# Antibody substitutions against a Streptomyces SseB N-terminal domain protein

The surface this antibody Fv covered lay on a Streptomyces SseB protein N-terminal domain-containing protein. Strands supplied a polar stretch around Arg36, His38, Tyr40 and Asp47 and a greasier one around Val64, Leu71 and Leu73. A helix carried Arg78, Trp82 and Phe83, followed by a loop bearing Arg85.

All structures and binding effects here were predicted by computer, and none was measured. Numbering is sequential along each chain.

Target: MTAVPPQETPYQPFDLGKELRALVLATAPRLFVVARIHPYEDTGESDVEIAAWGMAHEDGRTEVVGPGQRLVLASPERVEAWFSRGGVTAQLVWLAPATAASLGPGLAA

Starting Fv: VH: EVQLVQSGAEVKKPGSSVKVSCKASGYTSKYDVIHWVRQAPGQGLEWIGEIYPHYGTKKYNQKFKDRATLTVDKSTSTAYMELSSLRSEDTAVYYCAREDFGIFILGYDVWGQGTLVTVSS VL: DIQMTQSPSSVSASVGDRVTITCKASQSVDEFYAWYQQKPGKSPKLLIYKVTSLQSGVPSRFSDSGSGTDFTLTISSLQPEDFATYFCQQFGSSPWTFGGGTKVEIK

The predicted pose of the binder on its target:
Amino acid sequence: MTAVPPQETPYQPFDLGKELRALVLATAPRLFVVARIHPYEDTGESDVEIAAWGMAHEDGRTEVVGPGQRLVLASPERVEAWFSRGGVTAQLVWLAPATAASLGPGLAA
Amino acid sequence: EVQLVQSGAEVKKPGSSVKVSCKASGYTSKYDVIHWVRQAPGQGLEWIGEIYPHYGTKKYNQKFKDRATLTVDKSTSTAYMELSSLRSEDTAVYYCAREDFGIFILGYDVWGQGTLVTVSS
Amino acid sequence: DIQMTQSPSSVSASVGDRVTITCKASQSVDEFYAWYQQKPGKSPKLLIYKVTSLQSGVPSRFSDSGSGTDFTLTISSLQPEDFATYFCQQFGSSPWTFGGGTKVEIK
Repeated sequence: MTAVPPQETPYQPFDLGKELRALVLATAPRLFVVARIHPYEDTGESDVEIAAWGMAHEDGRTEVVGPGQRLVLASPERVEAWFSRGGVTAQLVWLAPATAASLGPGLAA
Repeated sequence: EVQLVQSGAEVKKPGSSVKVSCKASGYTSKYDVIHWVRQAPGQGLEWIGEIYPHYGTKKYNQKFKDRATLTVDKSTSTAYMELSSLRSEDTAVYYCAREDFGIFILGYDVWGQGTLVTVSS
Repeated sequence: DIQMTQSPSSVSASVGDRVTITCKASQSVDEFYAWYQQKPGKSPKLLIYKVTSLQSGVPSRFSDSGSGTDFTLTISSLQPEDFATYFCQQFGSSPWTFGGGTKVEIK
């Protein structure tokens, strides 16, 4: 009897750390890198550049940061277009969202 | 600091060609783009085309695609713009300009001093 | 091609005046535009580009507003060194066209 965890008890206390981690996961922006593909004219081979890191917010607002610069655009599609300017192909490479375990207990509760 | 130094002024006859050089000095990035822009006397600016010096890729304003040729010599860090079948309306100051495509600068942050090309009979 | 209509074509102003220059694009270029200053006999100089970032060394009296098709460069208090011609340029679609220029002259 006592070996079985009481998972359905109605009096489980509020766990601030658990609630904070859940909130972070629910509100986390989508992370990405901007990869630019640079073809060599003479060989057709390509060089790949990691041009910037970025995050896309729920409202579409998309922030990118690079060395000494920050750019905010209305959508991830606009970021991709911006970095593709000049005949270079850019694409966004999306990272998995952080998990509750990777954030640890968060801010001391 | 990047600097762009262009070749000197030229006087050409209609129907001939001109080749303007643009030598880069100082630190440059393999992601730099060299643009060519011209300005007729007392007038605005007109984009001719662009070249990636490291990668060799090019793009031309459709207006010039049949007469303009953009090249680079990597060993001397020199870009070239050649314009053929010259007409009097090609009289202008020709600029090379750098876009630092490796960072978030929009626009051309370094310009050559300009090369006056005069086309007269 | 995206046409950039710049107005006014010239403005006469005194030191200390507020000067406003407008560019209008024939179709949306989003935030993809820049402003240049050109003094007589000199190459253009980059002032302001997208996200209202000032190029290094540009005085804070220069500011930009707008997006899409309508953009405004403002000089809040004109100084003697600001008498020049100003150009906008769009980067929404190639070819990368410029406005016709605005000459700011001493009154």

Each round was compared with the parent sequence, the best design up to that point. Binder residues are marked VH or VL, and unmarked numbered residues are the target's.

## Round 1: histidine in place of VH Tyr55, glutamate in place of VH Leu106

In CDR-H2, VH Tyr55 lay against His38, Tyr40 and Asp47, hydrogen bonding to Asp47 and, backbone to backbone, to Glu41. In CDR-H3, VH Leu106 touched Trp82. Predicted affinity fell. Histidine kept both bonds but lost the packing against Asp47, while glutamate added a salt bridge to Arg85. The smaller ring or the cost of burying a charge may have been responsible.

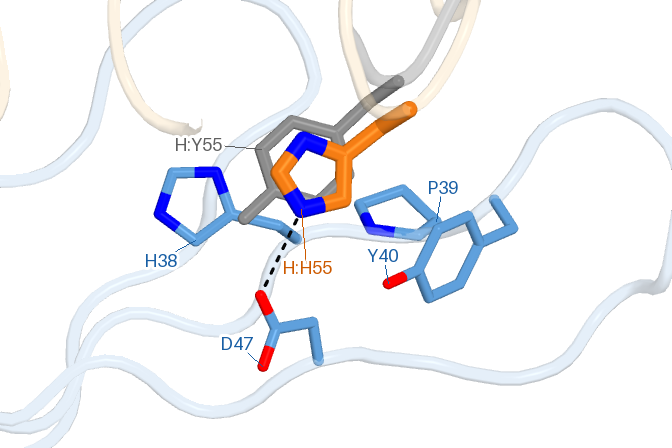
Histidine (orange) in place of VH Tyr55 (gray), with target His38, Tyr40 and Asp47 (blue). Only one of the repeated predictions is pictured each time, with dashes for its possible hydrogen bonds; the discussion ignores those that don't recur across predictions.

## Round 2: arginine in place of VH Tyr55

The same tyrosine, bonded to Glu41 and Asp47, was replaced alone. This variant was predicted to bind more weakly. Arginine reached the backbones of Pro39 and Gly86 but lost both original bonds, suggesting that tyrosine's ring and hydroxyl fitted better.

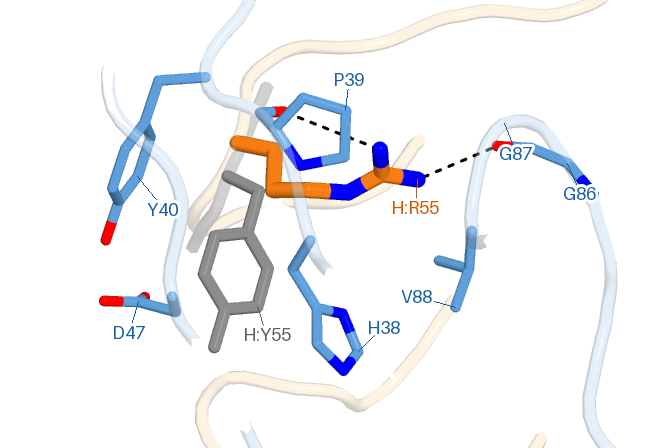
Arginine in place of VH Tyr55, with Pro39, Asp47 and Gly86.

## Round 3: lysine in place of VH Leu106

The leucine had rested on Trp82. Predicted affinity held steady. Lysine kept that contact and bonded to the Trp82 backbone, perhaps offsetting repulsion from nearby Arg85.

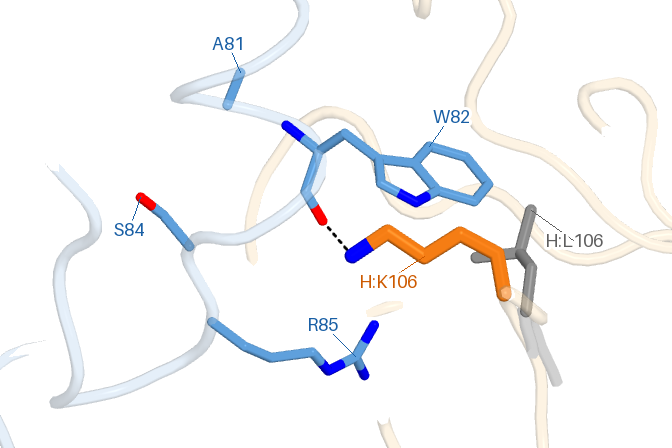
Lysine in place of VH Leu106, with Trp82 and Arg85.

## Round 4: tyrosine in place of VL Trp96

This CDR-L3 tryptophan leaned on Arg85. The substitution left predicted binding much the same. Tyrosine only grazed Arg85 and Gly86, so the larger ring probably contributed little.

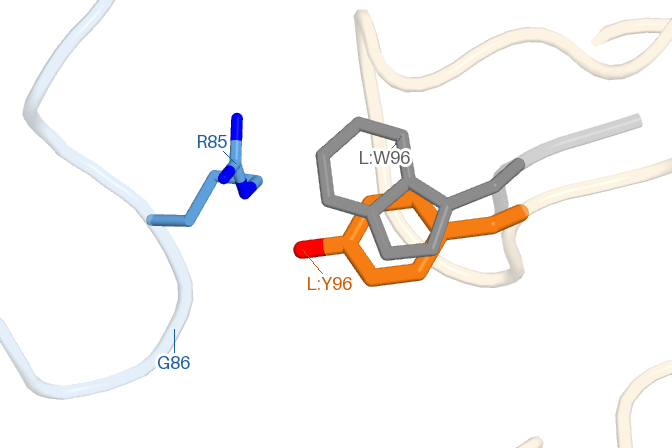
Tyrosine in place of VL Trp96, with Arg85 and Gly86.

## Round 5: aspartate in place of VH Phe101

This CDR-H3 phenylalanine contacted Arg36, Phe83, Arg85 and Val88, and its backbone bonded to Arg36. Predicted affinity hardly moved. Aspartate lost those contacts and sat near the like-charged Glu49, so the contacts did not explain the tolerance.

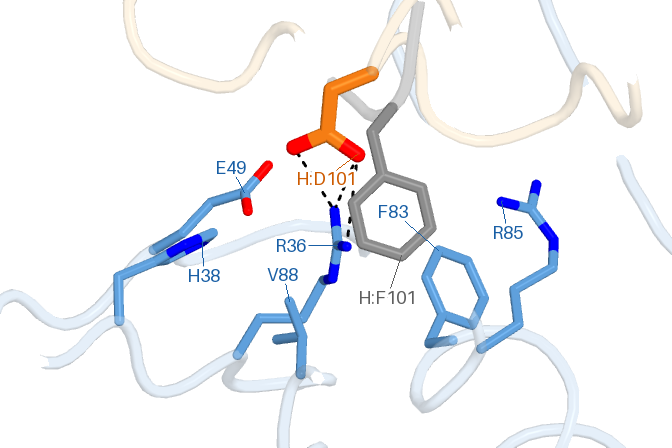
Aspartate in place of VH Phe101, with Arg36, Glu49 and Phe83.

## Round 6: lysine in place of VH Tyr31, tyrosine in place of VH Glu99

VH Tyr31 in CDR-H1 touched His38 and Glu49, while VH Glu99 in CDR-H3 formed a salt bridge with Arg85. The pair was predicted to bind about as tightly as the parent sequence. Lysine paired with Glu49, though close to Arg36, possibly compensating for the lost Arg85 bridge.

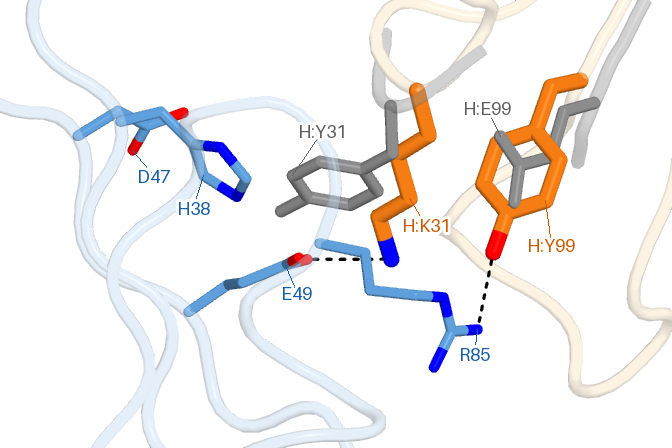
Lysine in place of VH Tyr31 and tyrosine in place of VH Glu99, with Glu49 and Arg85.

## Round 7: glutamine in place of both VH Phe104 and VL Asp30

VH Phe104 in CDR-H3 nestled among residues including Val64, Leu71 and Phe83, and VL Asp30 in CDR-L1 formed a salt bridge with Arg78. Little changed in predicted affinity. The VH glutamine hydrogen bonded to Arg36 and, through its backbone, Gln69, while the VL glutamine bonded to Arg78. These bonds may have balanced the losses.

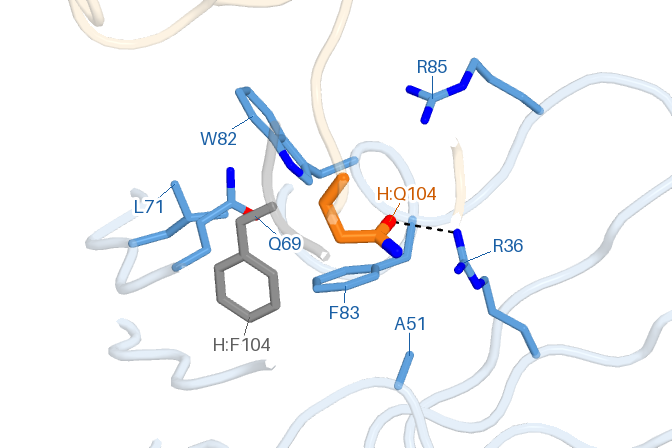
Glutamine in place of VH Phe104, with Arg36, Gln69 and Phe83.

## Round 8: phenylalanine in place of VH Ile105

This CDR-H3 isoleucine only brushed Gln69. Predicted binding stayed level. The ring merely skimmed Trp82, consistent with a peripheral side chain.

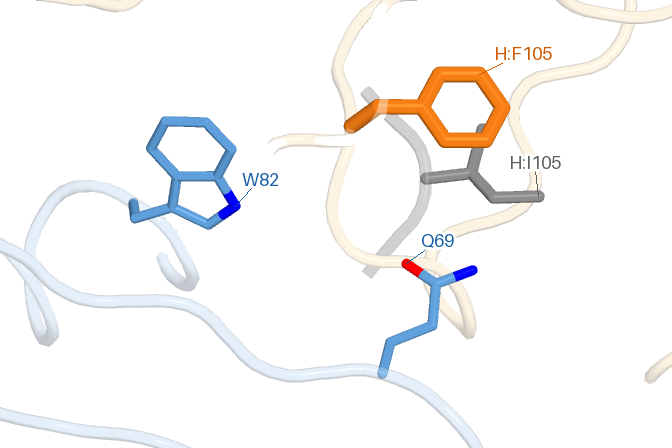
Phenylalanine in place of VH Ile105, with Gln69 and Trp82.

## Round 9: valine in place of VH Tyr52, glutamine in place of VL Asp30

VH Tyr52 in CDR-H2 touched Val88, and VL Asp30 paired with Arg78. No real change in affinity was predicted. Valine scarcely reached Gly86 and glutamine again bonded to Arg78, suggesting that neither original side chain was essential.

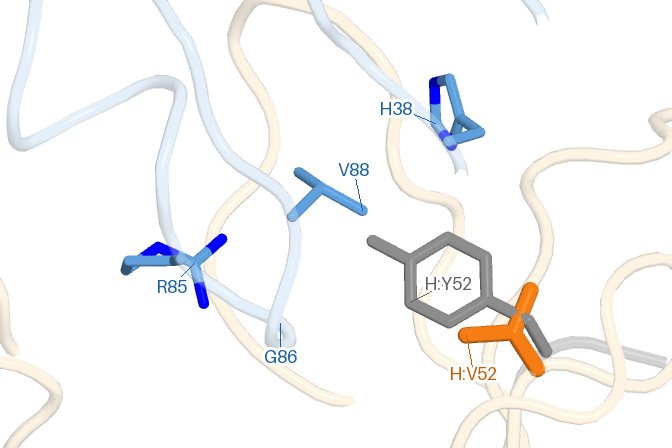
Valine in place of VH Tyr52, with Gly86 and Val88.

## Round 10: leucine in place of VH Phe101, alanine in place of VL Val51

VH Phe101 lay among Arg36, Phe83, Arg85 and Val88, whereas VL Val51 in CDR-L2 had no lasting target contact. Predicted affinity rose, and both substitutions entered the parent sequence. Leucine kept the backbone bond to Arg36 but shed the ring's packing, and alanine only grazed Leu71. The contacts did not explain the gain, and neither substitution was tested alone.

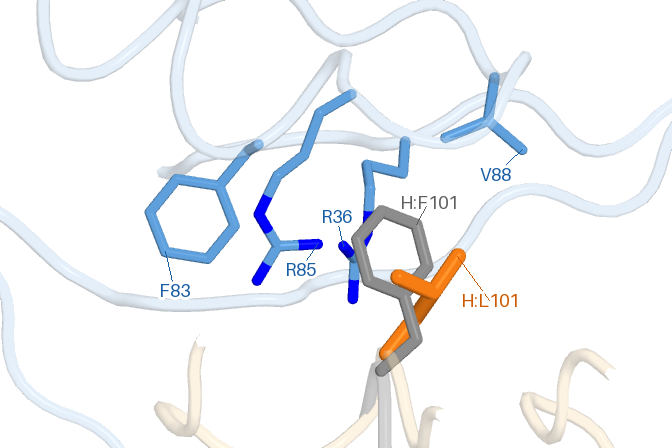
Leucine in place of VH Phe101, with Arg36, Phe83 and Arg85.

## Round 11: asparagine in place of VH Tyr31, aspartate in place of VH Glu99

The tyrosine rested against His38 and Glu49, and the glutamate paired with Arg85. Predicted affinity was essentially unchanged. Asparagine hydrogen bonded to Glu49 and aspartate kept the salt bridge, so each plausibly stood in for its predecessor.

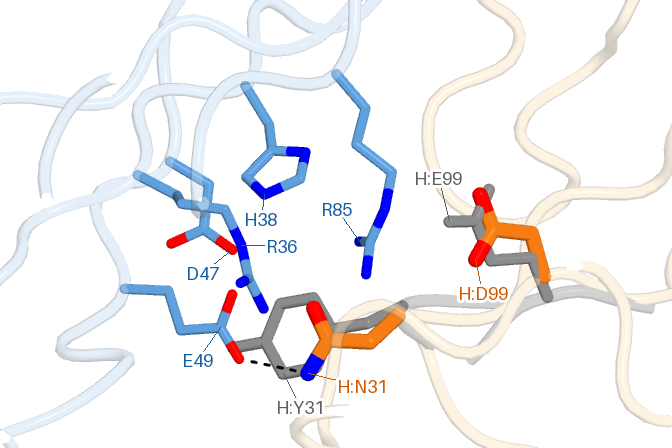
Asparagine in place of VH Tyr31 and aspartate in place of VH Glu99, with Glu49 and Arg85.

## Round 12: tyrosine in place of VH Phe104, tryptophan in place of VL Phe32

VH Phe104 occupied the patch around Val64, Leu71 and Phe83, while VL Phe32 in CDR-L1 touched Ala81 and Trp82. The variant was predicted to bind more weakly. Tyrosine bonded to the Ala51 and Gly66 backbones but lost contacts including Ala52, Val64 and Val65. Tryptophan kept the old contacts, although its neighbours lost packing against Leu73 and Arg78. Either larger side chain could have crowded its site.

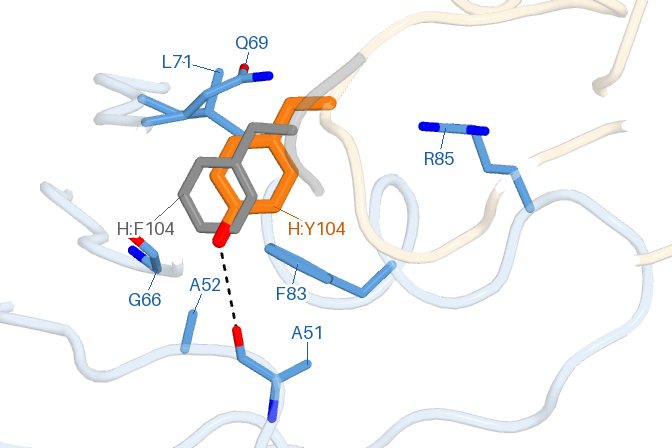
Tyrosine in place of VH Phe104, with Ala51, Ala52 and Gly66.

## Round 13: leucine in place of VL Phe32

The ring against Ala81 and Trp82 was replaced alone. This design was predicted to bind more tightly and became the parent sequence. Leucine contacted Leu71, Leu73 and Trp82, and the pose shifted, with VH Glu50 and VH Thr57 gaining bonds to the Gly86 backbone. A smaller, branched side chain probably let the Fv settle better on this hydrophobic patch.

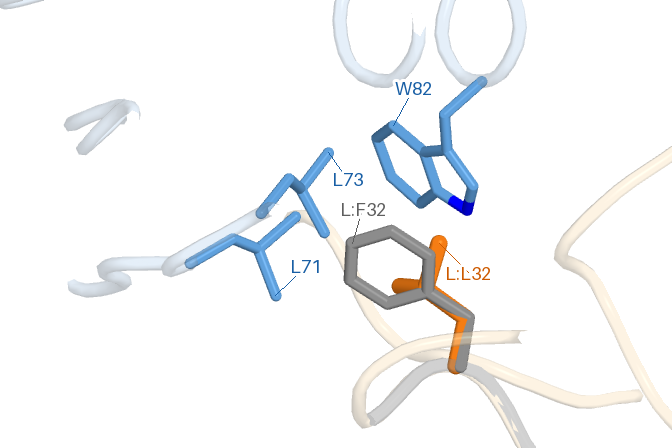
Leucine in place of VL Phe32, with Leu71, Leu73 and Trp82, the old binder overlaid on the new pose.

## Round 14: aspartate in place of VH Glu99, proline in place of VH Ile105

The glutamate paired with Arg85, and the isoleucine brushed Gln69. Together the substitutions lowered predicted affinity. The bridge survived, and proline lightly touched Gln69 and Trp82. Since aspartate had been tolerated in round 11, proline's constraint on CDR-H3 was the likelier cause, though it was not isolated.

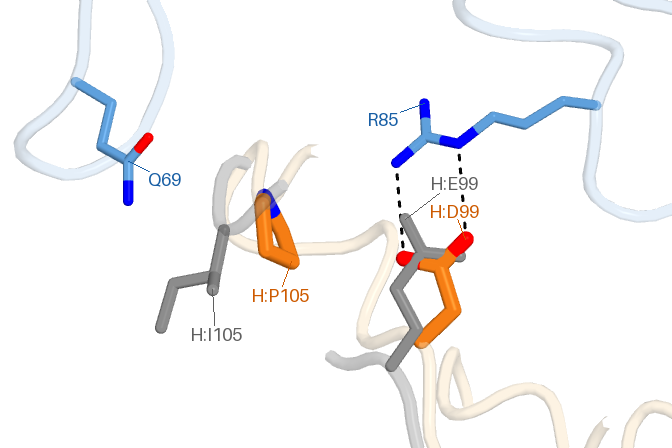
Aspartate in place of VH Glu99 and proline in place of VH Ile105, with Gln69 and Arg85.

## Round 15: histidine in place of VH Gly56, proline in place of VL Leu32

VH Gly56 in CDR-H2 hardly reached Glu41, while VL Leu32 contacted Leu71, Leu73 and Trp82. Predicted affinity fell sharply. Histidine leaned on Glu41, but proline retained only Trp82. Losing both leucine contacts probably hurt, and either substitution could have strained its loop.

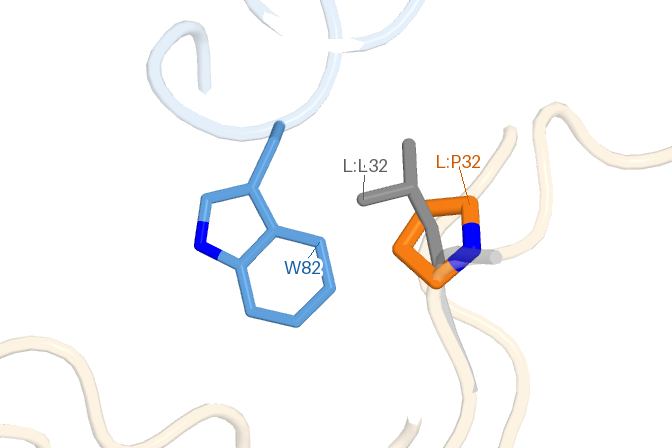
Proline in place of VL Leu32, with Trp82, the old binder overlaid on the new pose.

## Round 16: serine in place of VH Tyr52, asparagine in place of VH Lys59

VH Tyr52 now bonded to Arg36 and touched His38, Gly86 and Val88, while VH Lys59, also in CDR-H2, touched Gly86. Predicted binding remained comparable. Neither replacement held a contact, but the pose shifted, and added CDR-H3 contacts with Arg36, Gln69 and Arg70 may have compensated.

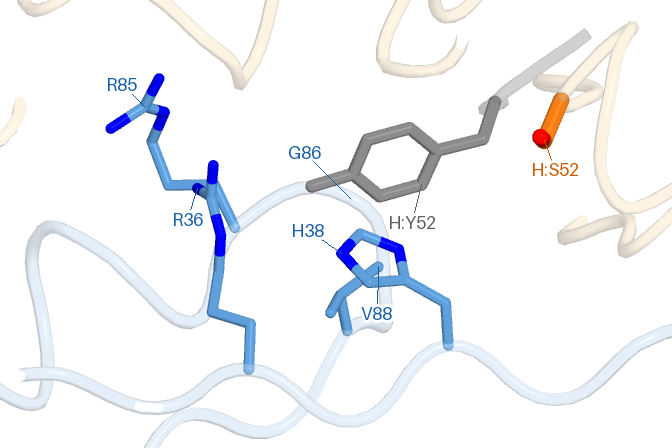
Serine in place of VH Tyr52, with Arg36, His38 and Gly86.

## Round 17: leucine in place of VH Val33, phenylalanine in place of VH Leu101

VH Val33 in CDR-H1 had no consistent contact, and VH Leu101 now touched Arg85. Predicted affinity rose, and both substitutions were kept. The longer leucine reached Arg85, while the restored ring contacted Arg36, Trp82, Phe83 and Arg85. Fuller packing around Arg85 probably helped, although the credit could not be divided.

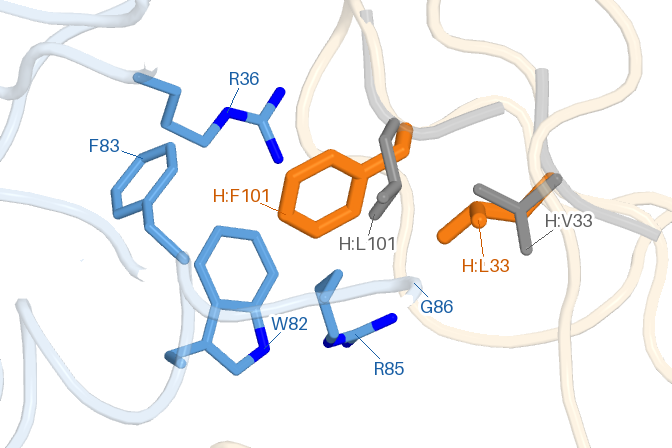
Leucine in place of VH Val33 and phenylalanine in place of VH Leu101, with Arg36, Trp82, Phe83 and Arg85.

## What this target wants from a binder

The best design came from round 17 and was predicted to bind far more tightly than the start. It differed by VH Leu33, VL Leu32 and VL Ala51.

Best Fv: VH: EVQLVQSGAEVKKPGSSVKVSCKASGYTSKYDLIHWVRQAPGQGLEWIGEIYPHYGTKKYNQKFKDRATLTVDKSTSTAYMELSSLRSEDTAVYYCAREDFGIFILGYDVWGQGTLVTVSS VL: DIQMTQSPSSVSASVGDRVTITCKASQSVDELYAWYQQKPGKSPKLLIYKATSLQSGVPSRFSDSGSGTDFTLTISSLQPEDFATYFCQQFGSSPWTFGGGTKVEIK

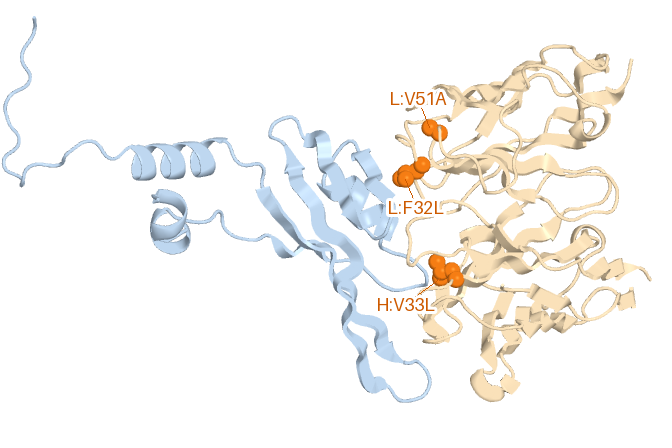
The whole complex, with the target pale blue, the binder pale orange and side chains that differ from the start as orange spheres.

The predictions favored leucine at VL 32 against Leu71, Leu73 and Trp82, and tyrosine at VH 55 against His38, Tyr40 and Asp47. Single substitutions supported both choices. They also favored VH Leu33 and VH Phe101 together around Arg85, whose charge was met by VH Glu50 and VH Glu99. VH Phe104 covered the patch around Val64, although a variant with glutamine there was tolerated.

The predictions argued against arginine at VH 55. With less certainty, because these came in pairs, they also disfavored proline at VL 32 or VH 105, histidine at VH 55 or VH 56, glutamate at VH 106, and larger aromatics at VH 104 and VL 32.